Reading a Binder Interface, One Mutant at a Time

The target is a CdiI immunity protein domain-containing protein from Pseudomonas, and the binder is a minibinder of 72 residues.

Target sequence: MNPPLTELQQFFGGYFNQDWLEDHPTADNVIGSFLADSDENTIIIVKTEILELIASYTNESDLQKNLLNEQYCYYYYPIEWSSGLLWLHHIINIFDDHLLNARGKH
Starting binder sequence: VKKRKKARKYFRPEAGAPHHRPPPELMDEMLEEMNELLEAVKANSGNLSEEEKRELKKELQKRWFRFLMKAQ

This is the structural model for those sequences.
Amino acid sequence: MNPPLTELQQFFGGYFNQDWLEDHPTADNVIGSFLADSDENTIIIVKTEILELIASYTNESDLQKNLLNEQYCYYYYPIEWSSGLLWLHHIINIFDDHLLNARGKH
Amino acid sequence: VKKRKKARKYFRPEAGAPHHRPPPELMDEMLEEMNELLEAVKANSGNLSEEEKRELKKELQKRWFRFLMKAQ
Repeated sequence: MNPPLTELQQFFGGYFNQDWLEDHPTADNVIGSFLADSDENTIIIVKTEILELIASYTNESDLQKNLLNEQYCYYYYPIEWSSGLLWLHHIINIFDDHLLNARGKH
Repeated sequence: VKKRKKARKYFRPEAGAPHHRPPPELMDEMLEEMNELLEAVKANSGNLSEEEKRELKKELQKRWFRFLMKAQ
């Protein structure tokens, strides 16, 4: 029995799909598109899953296979990023900036 | 006329689509080839303009897509 896709798989497979270069000039633009399309709860769930992924891997080779295969990410991030952990932290930084701005500072 | 909010993209991998889930041994070969290409680009890119570097990055990404398509 196959479980439904996680929100993380939906983020990577849905937005970093095989045609993403046709829709967006950069990977950061793709991330921005996801944030613009998504409610805050979804963004928080994806952020939590990214943090869990970061905590689960101690070497780049295993993380790279997870991202590019199991998570359906079609972006070959090593072109721009020396490690998947650095790229994942970069994504979290973008998410945090968006979440801070969306809620306002009280 | 119906008022629409922009819907989030949803992804549904179809069962039996090999380029979505390459076998582990093929995945290892594809990643090794891509790493060799990336290293060759780094060794030969020192005199390239920013536009030339951007075009090389696009070509590397397209090469990865071609590997995934061939994995079927």

The site on the target combines helix and loop surface. Its helices supply residues such as Q10, G13, G14, Y15, Q64, K65, L68, N69, E70 and I79, while its loops supply L5, Q18 and the tyrosine-rich run Y72 to Y76. Greasy and aromatic patches therefore lie beside charged residues. The binder meets this site with a long N-terminal loop and two helices. In the starting model, R21 of the loop pairs with the target's E70, D28 of helix 1 pairs with K65, and W64 of helix 2 lies against L68 and Y76.

Structures and outcomes alike are computed: each effect comes from comparing how a prediction model rates the interfaces, and nothing here is measured.

Problem: The first mutant combines P13F in the loop, M34D in helix 1 and W64I in helix 2. What happens to the interface?

Solution: The mutant is predicted to weaken binding greatly, so the starting design remains the best design so far. Before the change, P13 touches the target's L5 and Y72, M34 sits against Y76, and W64 covers L68 and Y76. Afterwards the model settles on no trustworthy placement, so new contacts cannot be read. Putting a charge at 34, beside an aromatic ring, may contribute, but the three replacements are not separated.

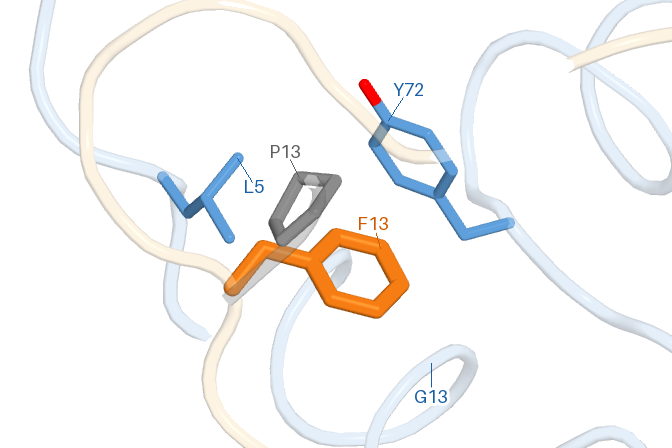
P13F, with the variant laid onto the earlier design's pose, near target residues L5, G13 and Y72 (old side chain gray, new one orange, target blue). Each close-up shows one of several predicted models, with close polar atoms joined by dashes; some don't hold up in repeat predictions, and the text doesn't count them.

Problem: Two loop neighbors change together, R21K and P22I. Does the loop hold on?

Solution: The modelled interface improves, and both replacements carry forward. K21 keeps the salt bridge with the target's E70 and still lies against Y72, though R21's hydrogen bond to Y72 is gone. I22 keeps the backbone hydrogen bond to N69 that P22 made. Nearby, H20 loses its hydrogen bond to Y74. Nothing in these contacts accounts for the gain, and the pair cannot be split.

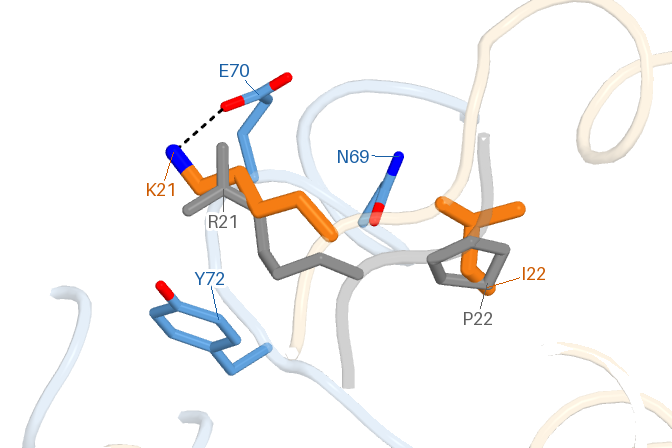
R21K and P22I near target residues N69, E70 and Y72.

Problem: Now Y10N and K21H alter the loop while W64M alters helix 2. Can the interface absorb all three?

Solution: No; this mutant is expected to hurt binding badly, and the best design so far stands. Y10 only grazes Q10 beforehand, and N10 finds no lasting contact. K21 gives up its salt bridge with E70, as H21 reaches nothing steadily. M64 keeps Y76 but trades L68 for Y74. F11 also loses its backbone hydrogen bond to Q10. New hydrogen bonds from M34 and N35 to Y76 do not make up the difference. Losing the charge pairing with E70 is a likely factor, though not an isolated one.

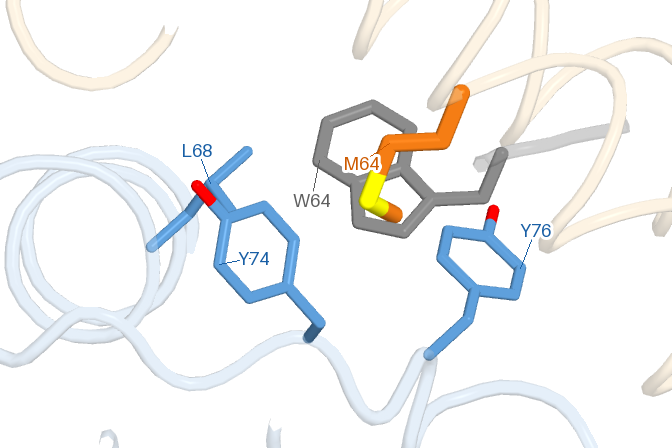
W64M near target residues L68, Y74 and Y76.

Problem: One loop residue changes, H19R. Does a longer, charged side chain find anything to do here?

Solution: It is predicted to strengthen binding, and R19 joins the best design so far. H19 has no steady partner on the target. R19's side chain hydrogen-bonds to the backbone of L68 and to Y74, and it lies along Y72 and Y74. A17 now meets Y72 as well. Some contacts go: R8 with D37, K9 with G14, and P13 with L5. Arginine's reach and its capacity for hydrogen bonds probably suit this polar, tyrosine-lined spot.

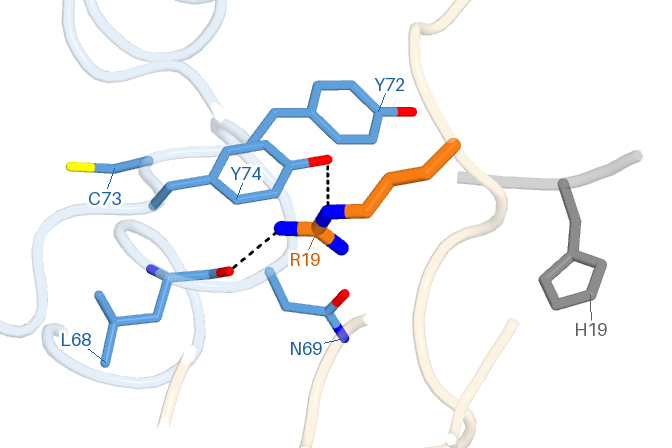
H19R, with the old binder laid onto the new pose, near target residues L68, N69, Y72, C73 and Y74.

Problem: In helix 1, L31F swaps a mid-sized greasy side chain for a larger aromatic one. Is bigger better?

Solution: The modelled interface deteriorates, and L31 stays. L31 rests on the target's Q64, whereas F31 spreads over Q64, K65, L68 and Y76. Elsewhere, R8, K9 and P13 regain contacts with D37, G14 and L5, but A17, P18 and K21 all let go of Y72. The larger ring may gain local contact at the expense of its surroundings.

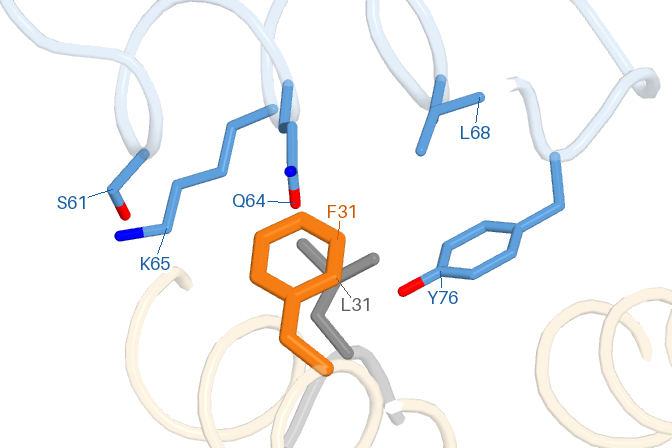
L31F near target residues S61, Q64, K65, L68 and Y76.

Problem: Two mild replacements come together, R4K in the loop and L60V in helix 2. Do they matter?

Solution: Hardly; predicted binding is about the same, and the best design so far is kept. R4 has no steady contact, and K4 merely brushes A36 and D37. L60 sits on I79; V60 keeps that contact and adds Y76. Both replacements preserve the character of the side chain, charged at 4 and greasy at 60, which fits the small effect.

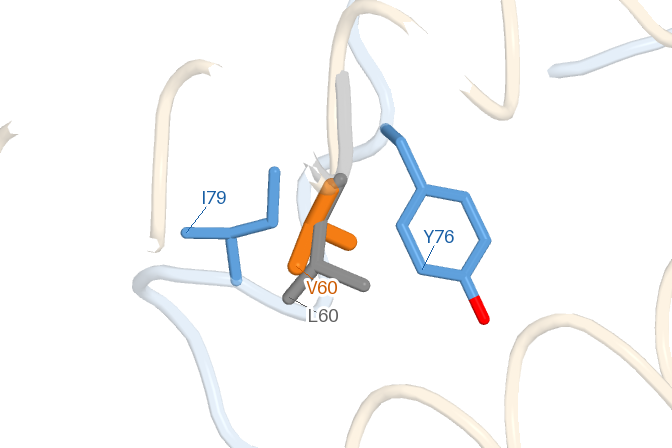
L60V near target residues Y76 and I79.

Problem: K58R, in helix 2, exchanges one positive side chain for another. Does the design notice?

Solution: The prediction is essentially unchanged, so K58 remains. K58 lies against the target's L21, while R58 only skims it; P18 picks up a contact with L5. Positive charge is retained, and the contact with L21 seems to count for little.

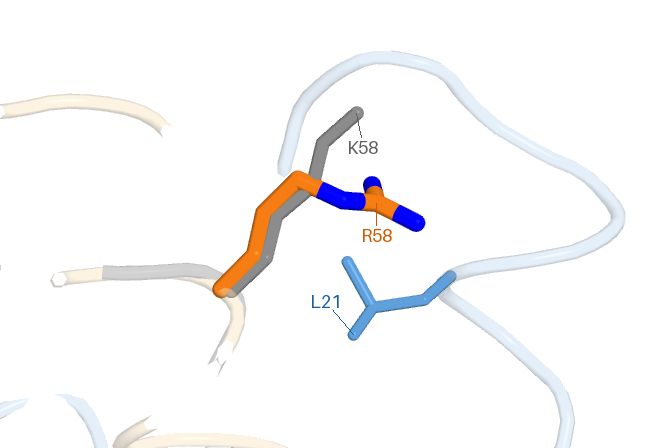
K58R near target residue L21.

Problem: K21R, in the loop, is paired with K58E in helix 2. What do a kept charge and a reversed one do together?

Solution: Together they are predicted to weaken binding, and neither is adopted. R21 retains the salt bridge with E70 but loses Y72. E58 no longer meets L21. K9 gains G14, and A17 drops Y72. Since K58R is neutral, reversing the charge at 58 is a plausible part of the loss, but K21R may share it.

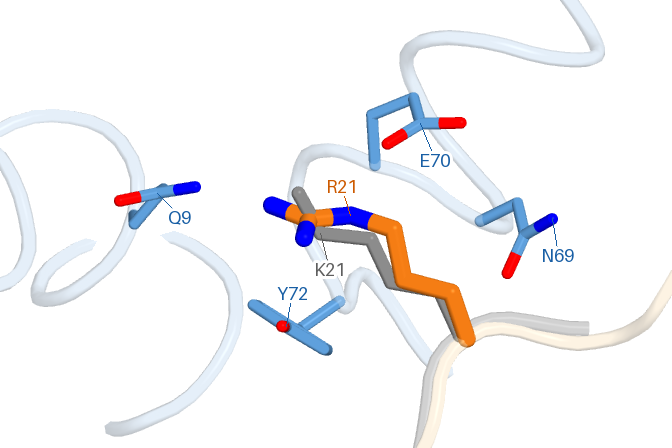
K21R near target residues Q9, N69, E70 and Y72.

Problem: G16I places a bulky greasy side chain where the loop has none. Does it fill a gap?

Solution: It is expected to hurt, and G16 stays. G16 only grazes the target's L5; I16 rests firmly on L5 and G13, and P13 regains L5. Against that, F11 leaves G13, P18 leaves Y72, and K58 leaves L21. The added bulk may push neighboring residues out of place.

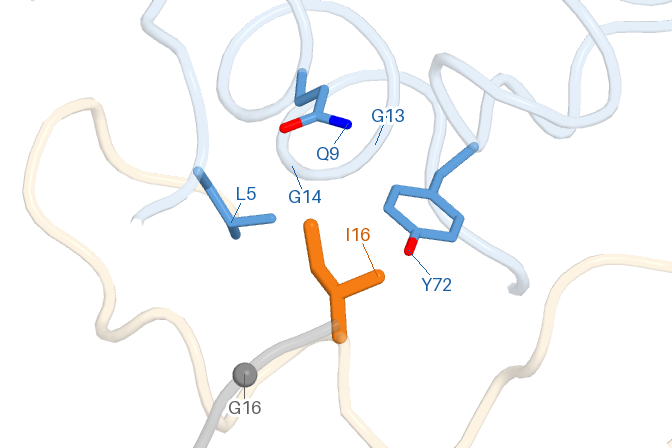
G16I, with the old binder laid onto the new pose, near target residues L5, Q9, G13, G14 and Y72.

Problem: Two loop residues become tyrosine, F11Y and R19Y. Can tyrosine serve at both places?

Solution: The modelled interface deteriorates, and both replacements are dropped. F11 covers L5, Q10, G13 and G14 and makes a backbone hydrogen bond to Q10; Y11 keeps only G13 and G14. R19 loses its hydrogen bonds to the L68 backbone and to Y74, leaving Y19 against Y72 alone. A17 and K21 also lose Y72, while W64 gains Y74. The missing arginine hydrogen bonds are a likely cost, though F11Y is not tested apart.

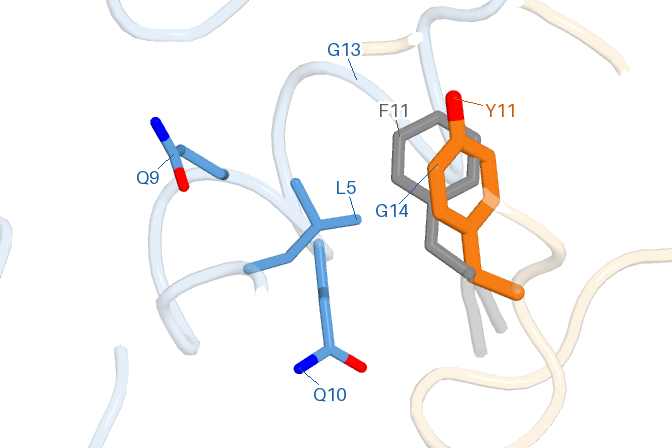
F11Y near target residues L5, Q9, Q10, G13 and G14.

Problem: The next mutant carries K6S and F11N in the loop and F65L in helix 2. What follows when two aromatic side chains go at once?

Solution: This mutant is predicted to strengthen binding, and all three replacements move into the best design so far. Neither K6 nor S6 has a steady partner. F11's broad contacts shrink to N11 brushing Q10. L65 keeps Y74 but leaves Q18 and W20. K58 loses L21 and Q61 loses Y75, while R19's side chain adds a hydrogen bond to the backbone of Y72. Contacts mostly shrink, so they do not explain the improvement, and no single replacement can be credited.

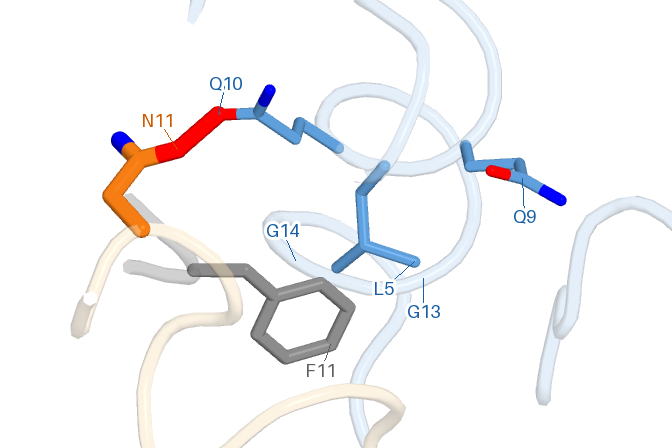
F11N near target residues L5, Q9, Q10, G13 and G14.

Problem: L31F returns on this new background, alongside K53L in helix 2. Does the changed setting alter the result?

Solution: Binding is again predicted to weaken, and the best design so far is unchanged. F31 adds L68 and Y76 to L31's contacts with Q64 and K65. Position 53 touches nothing steadily before or after. The binder's pose shifts: L38 gains I79 and Q61 gains Y75 and Y76, but Q61 loses L21 and its hydrogen bond to the Y74 backbone, and A17 loses Y72. Extra ring contact again seems poor compensation for disturbance elsewhere.

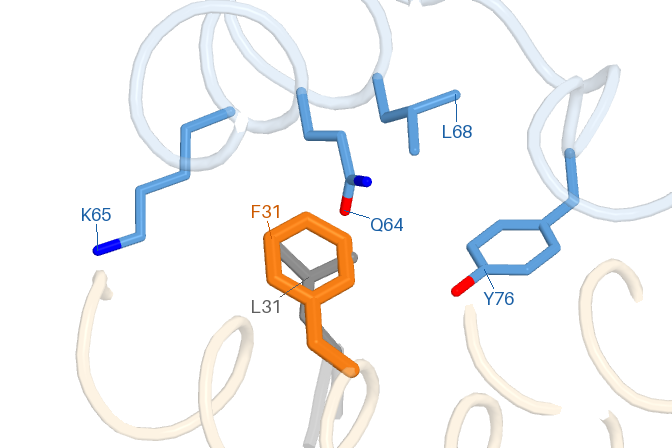
L31F near target residues Q64, K65, L68 and Y76.

Problem: Three replacements arrive together: Y10N and G16I in the loop, and M27L in helix 1. How does the site respond?

Solution: The mutant is expected to hurt binding, and none of the three is kept. Y10 now lies on L5, Q10, G13 and G14, and N10 abandons them all. I16 brushes Q18 and Y74 where G16 grazed L5. L27 holds K65 and N69 but not L68. With the pose shifted, W64 gains Y74 and L65 gains Q18, while R19 loses its hydrogen bond to Y74, L31 loses Q64 and M69 loses Q18. Small, polar asparagine probably cannot replace tyrosine's broad contact, but the trio is not separated.

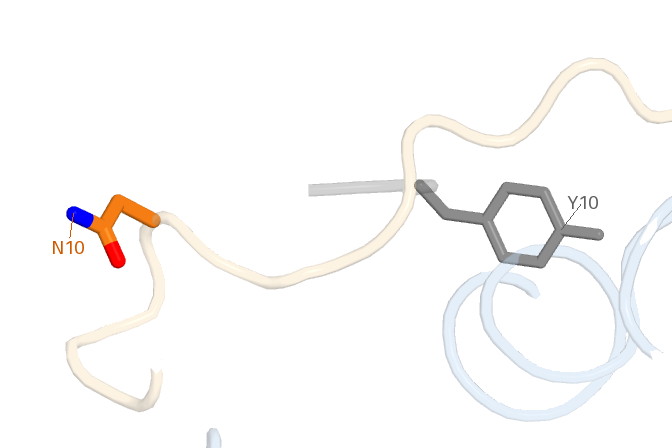
Y10N, with the old binder laid onto the new pose; no target residue is close enough to be drawn.

Problem: N11T and R19L change the loop, and W64Y changes helix 2. Which contacts survive?

Solution: Few do, and binding is predicted to weaken greatly; the best design so far stands. T11 brushes G14 instead of Q10. L19 merely skims Y72, without R19's hydrogen bonds to Y74 and to the backbones of L68 and Y72. Y64 keeps Y76 but loses L68 and W64's side-chain hydrogen bond to the Y74 backbone. The pose shifts, with L38 gaining I79 and L65 gaining Q18, while A17 and P18 leave Y72 and L31 leaves K65. Leucine's inability to hydrogen-bond through its side chain likely matters, though the share of each replacement is unknown.

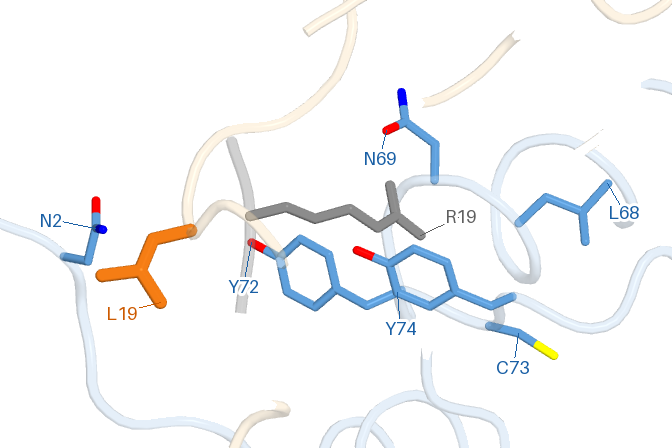
R19L near target residues N2, L68, N69, Y72, C73 and Y74.

Problem: What does L31F do by itself on the current background, without K53L?

Solution: It is still predicted to weaken binding, so L31 remains. F31 again reaches L68 and Y76 beyond Q64 and K65. The pose shifts, L38 gains I79, and Q61 gains Y75 and Y76 but loses its hydrogen bond to the Y74 backbone; M69 also leaves Q18. The larger ring appears to cost more around it than it earns.

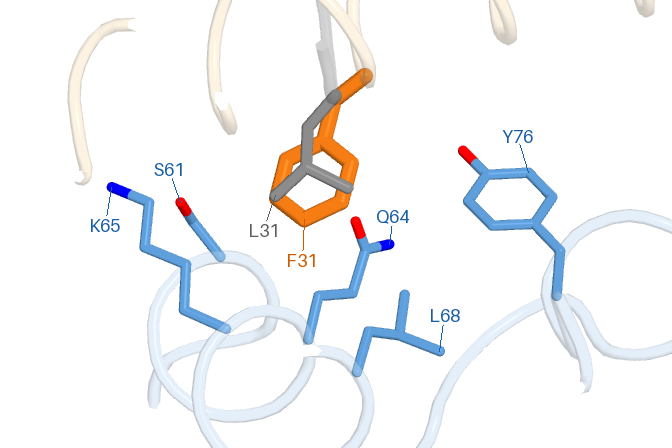
L31F near target residues S61, Q64, K65, L68 and Y76.

Problem: M27L is now tried alone in helix 1. Is methionine needed there?

Solution: Apparently not, since predicted binding is about the same; M27 is simply retained. L27 keeps K65 and N69 and loses L68, and L31 loses Q64. Both side chains are greasy and similar in size, which fits the lack of effect.

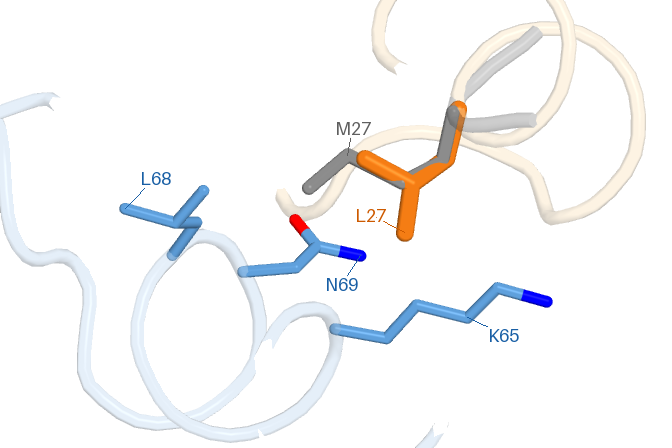
M27L near target residues K65, L68 and N69.

Problem: P18I in the loop joins L65F in helix 2, which restores the starting residue at 65. Does the aromatic ring help now?

Solution: The modelled interface deteriorates, and both replacements are rejected. P18 rests on Y72, but I18 has no steady contact. F65 extends from Y74 to Q18, W20 and L21. As the pose shifts, A17 leaves Y72 and R19 loses its hydrogen bonds to the L68 backbone and to Y74. Those losses may outweigh the added greasy contact, but the two replacements are not separated.

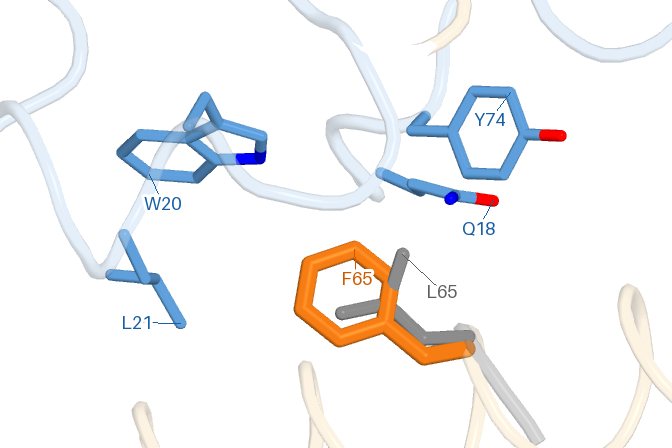
L65F near target residues Q18, W20, L21 and Y74.

The best design overall is the one carrying K6S, F11N, H19R, R21K, P22I and F65L, and it is predicted to bind far better than the start.

Final binder sequence: VKKRKSARKYNRPEAGAPRHKIPPELMDEMLEEMNELLEAVKANSGNLSEEEKRELKKELQKRWLRFLMKAQ

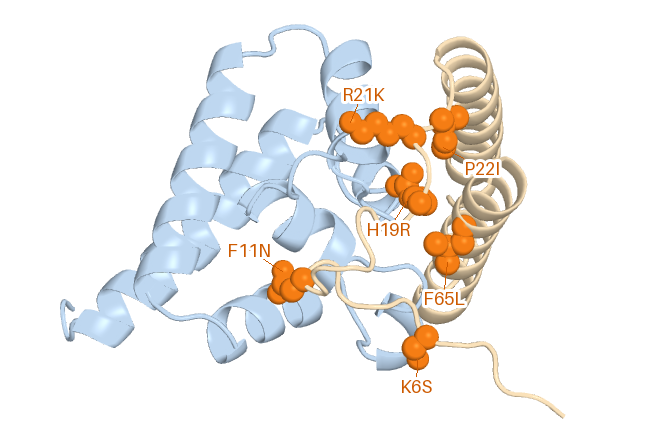
The whole final complex, with the target pale blue, the binder pale orange, and the side chains that differ from the start shown as orange spheres.

What does this target want from a binder? The predictions favor a loop that holds the tyrosine-rich stretch and E70. Arginine at 19 has the clearest support: it helps alone, and the mutants that replace it with tyrosine or leucine fare worse. Position 21 favors a positive side chain facing E70, with lysine in the best design, although its replacements are never tested alone. Glycine suits 16, where isoleucine hurts by itself. Tyrosine at 10 and proline at 18 look worth keeping, with less certainty.

On the helices, the predictions favor leucine over phenylalanine at 31, a result that holds on two backgrounds. Tryptophan at 64 appears valuable, since every mutant lacking it falls far, but always with other changes present. Position 27 accepts methionine or leucine, and 58 accepts lysine or arginine; glutamate there is doubtful. Asparagine at 11 and leucine at 65 belong to the best design, yet their separate effects are unknown. D28 facing K65 and K57 facing E80 form salt bridges that remain untested, so keeping them is the cautious choice.

Above all, the predictions warn against judging a replacement by its own new contacts. A larger greasy side chain can touch more of the target while the rest of the interface loses its hold.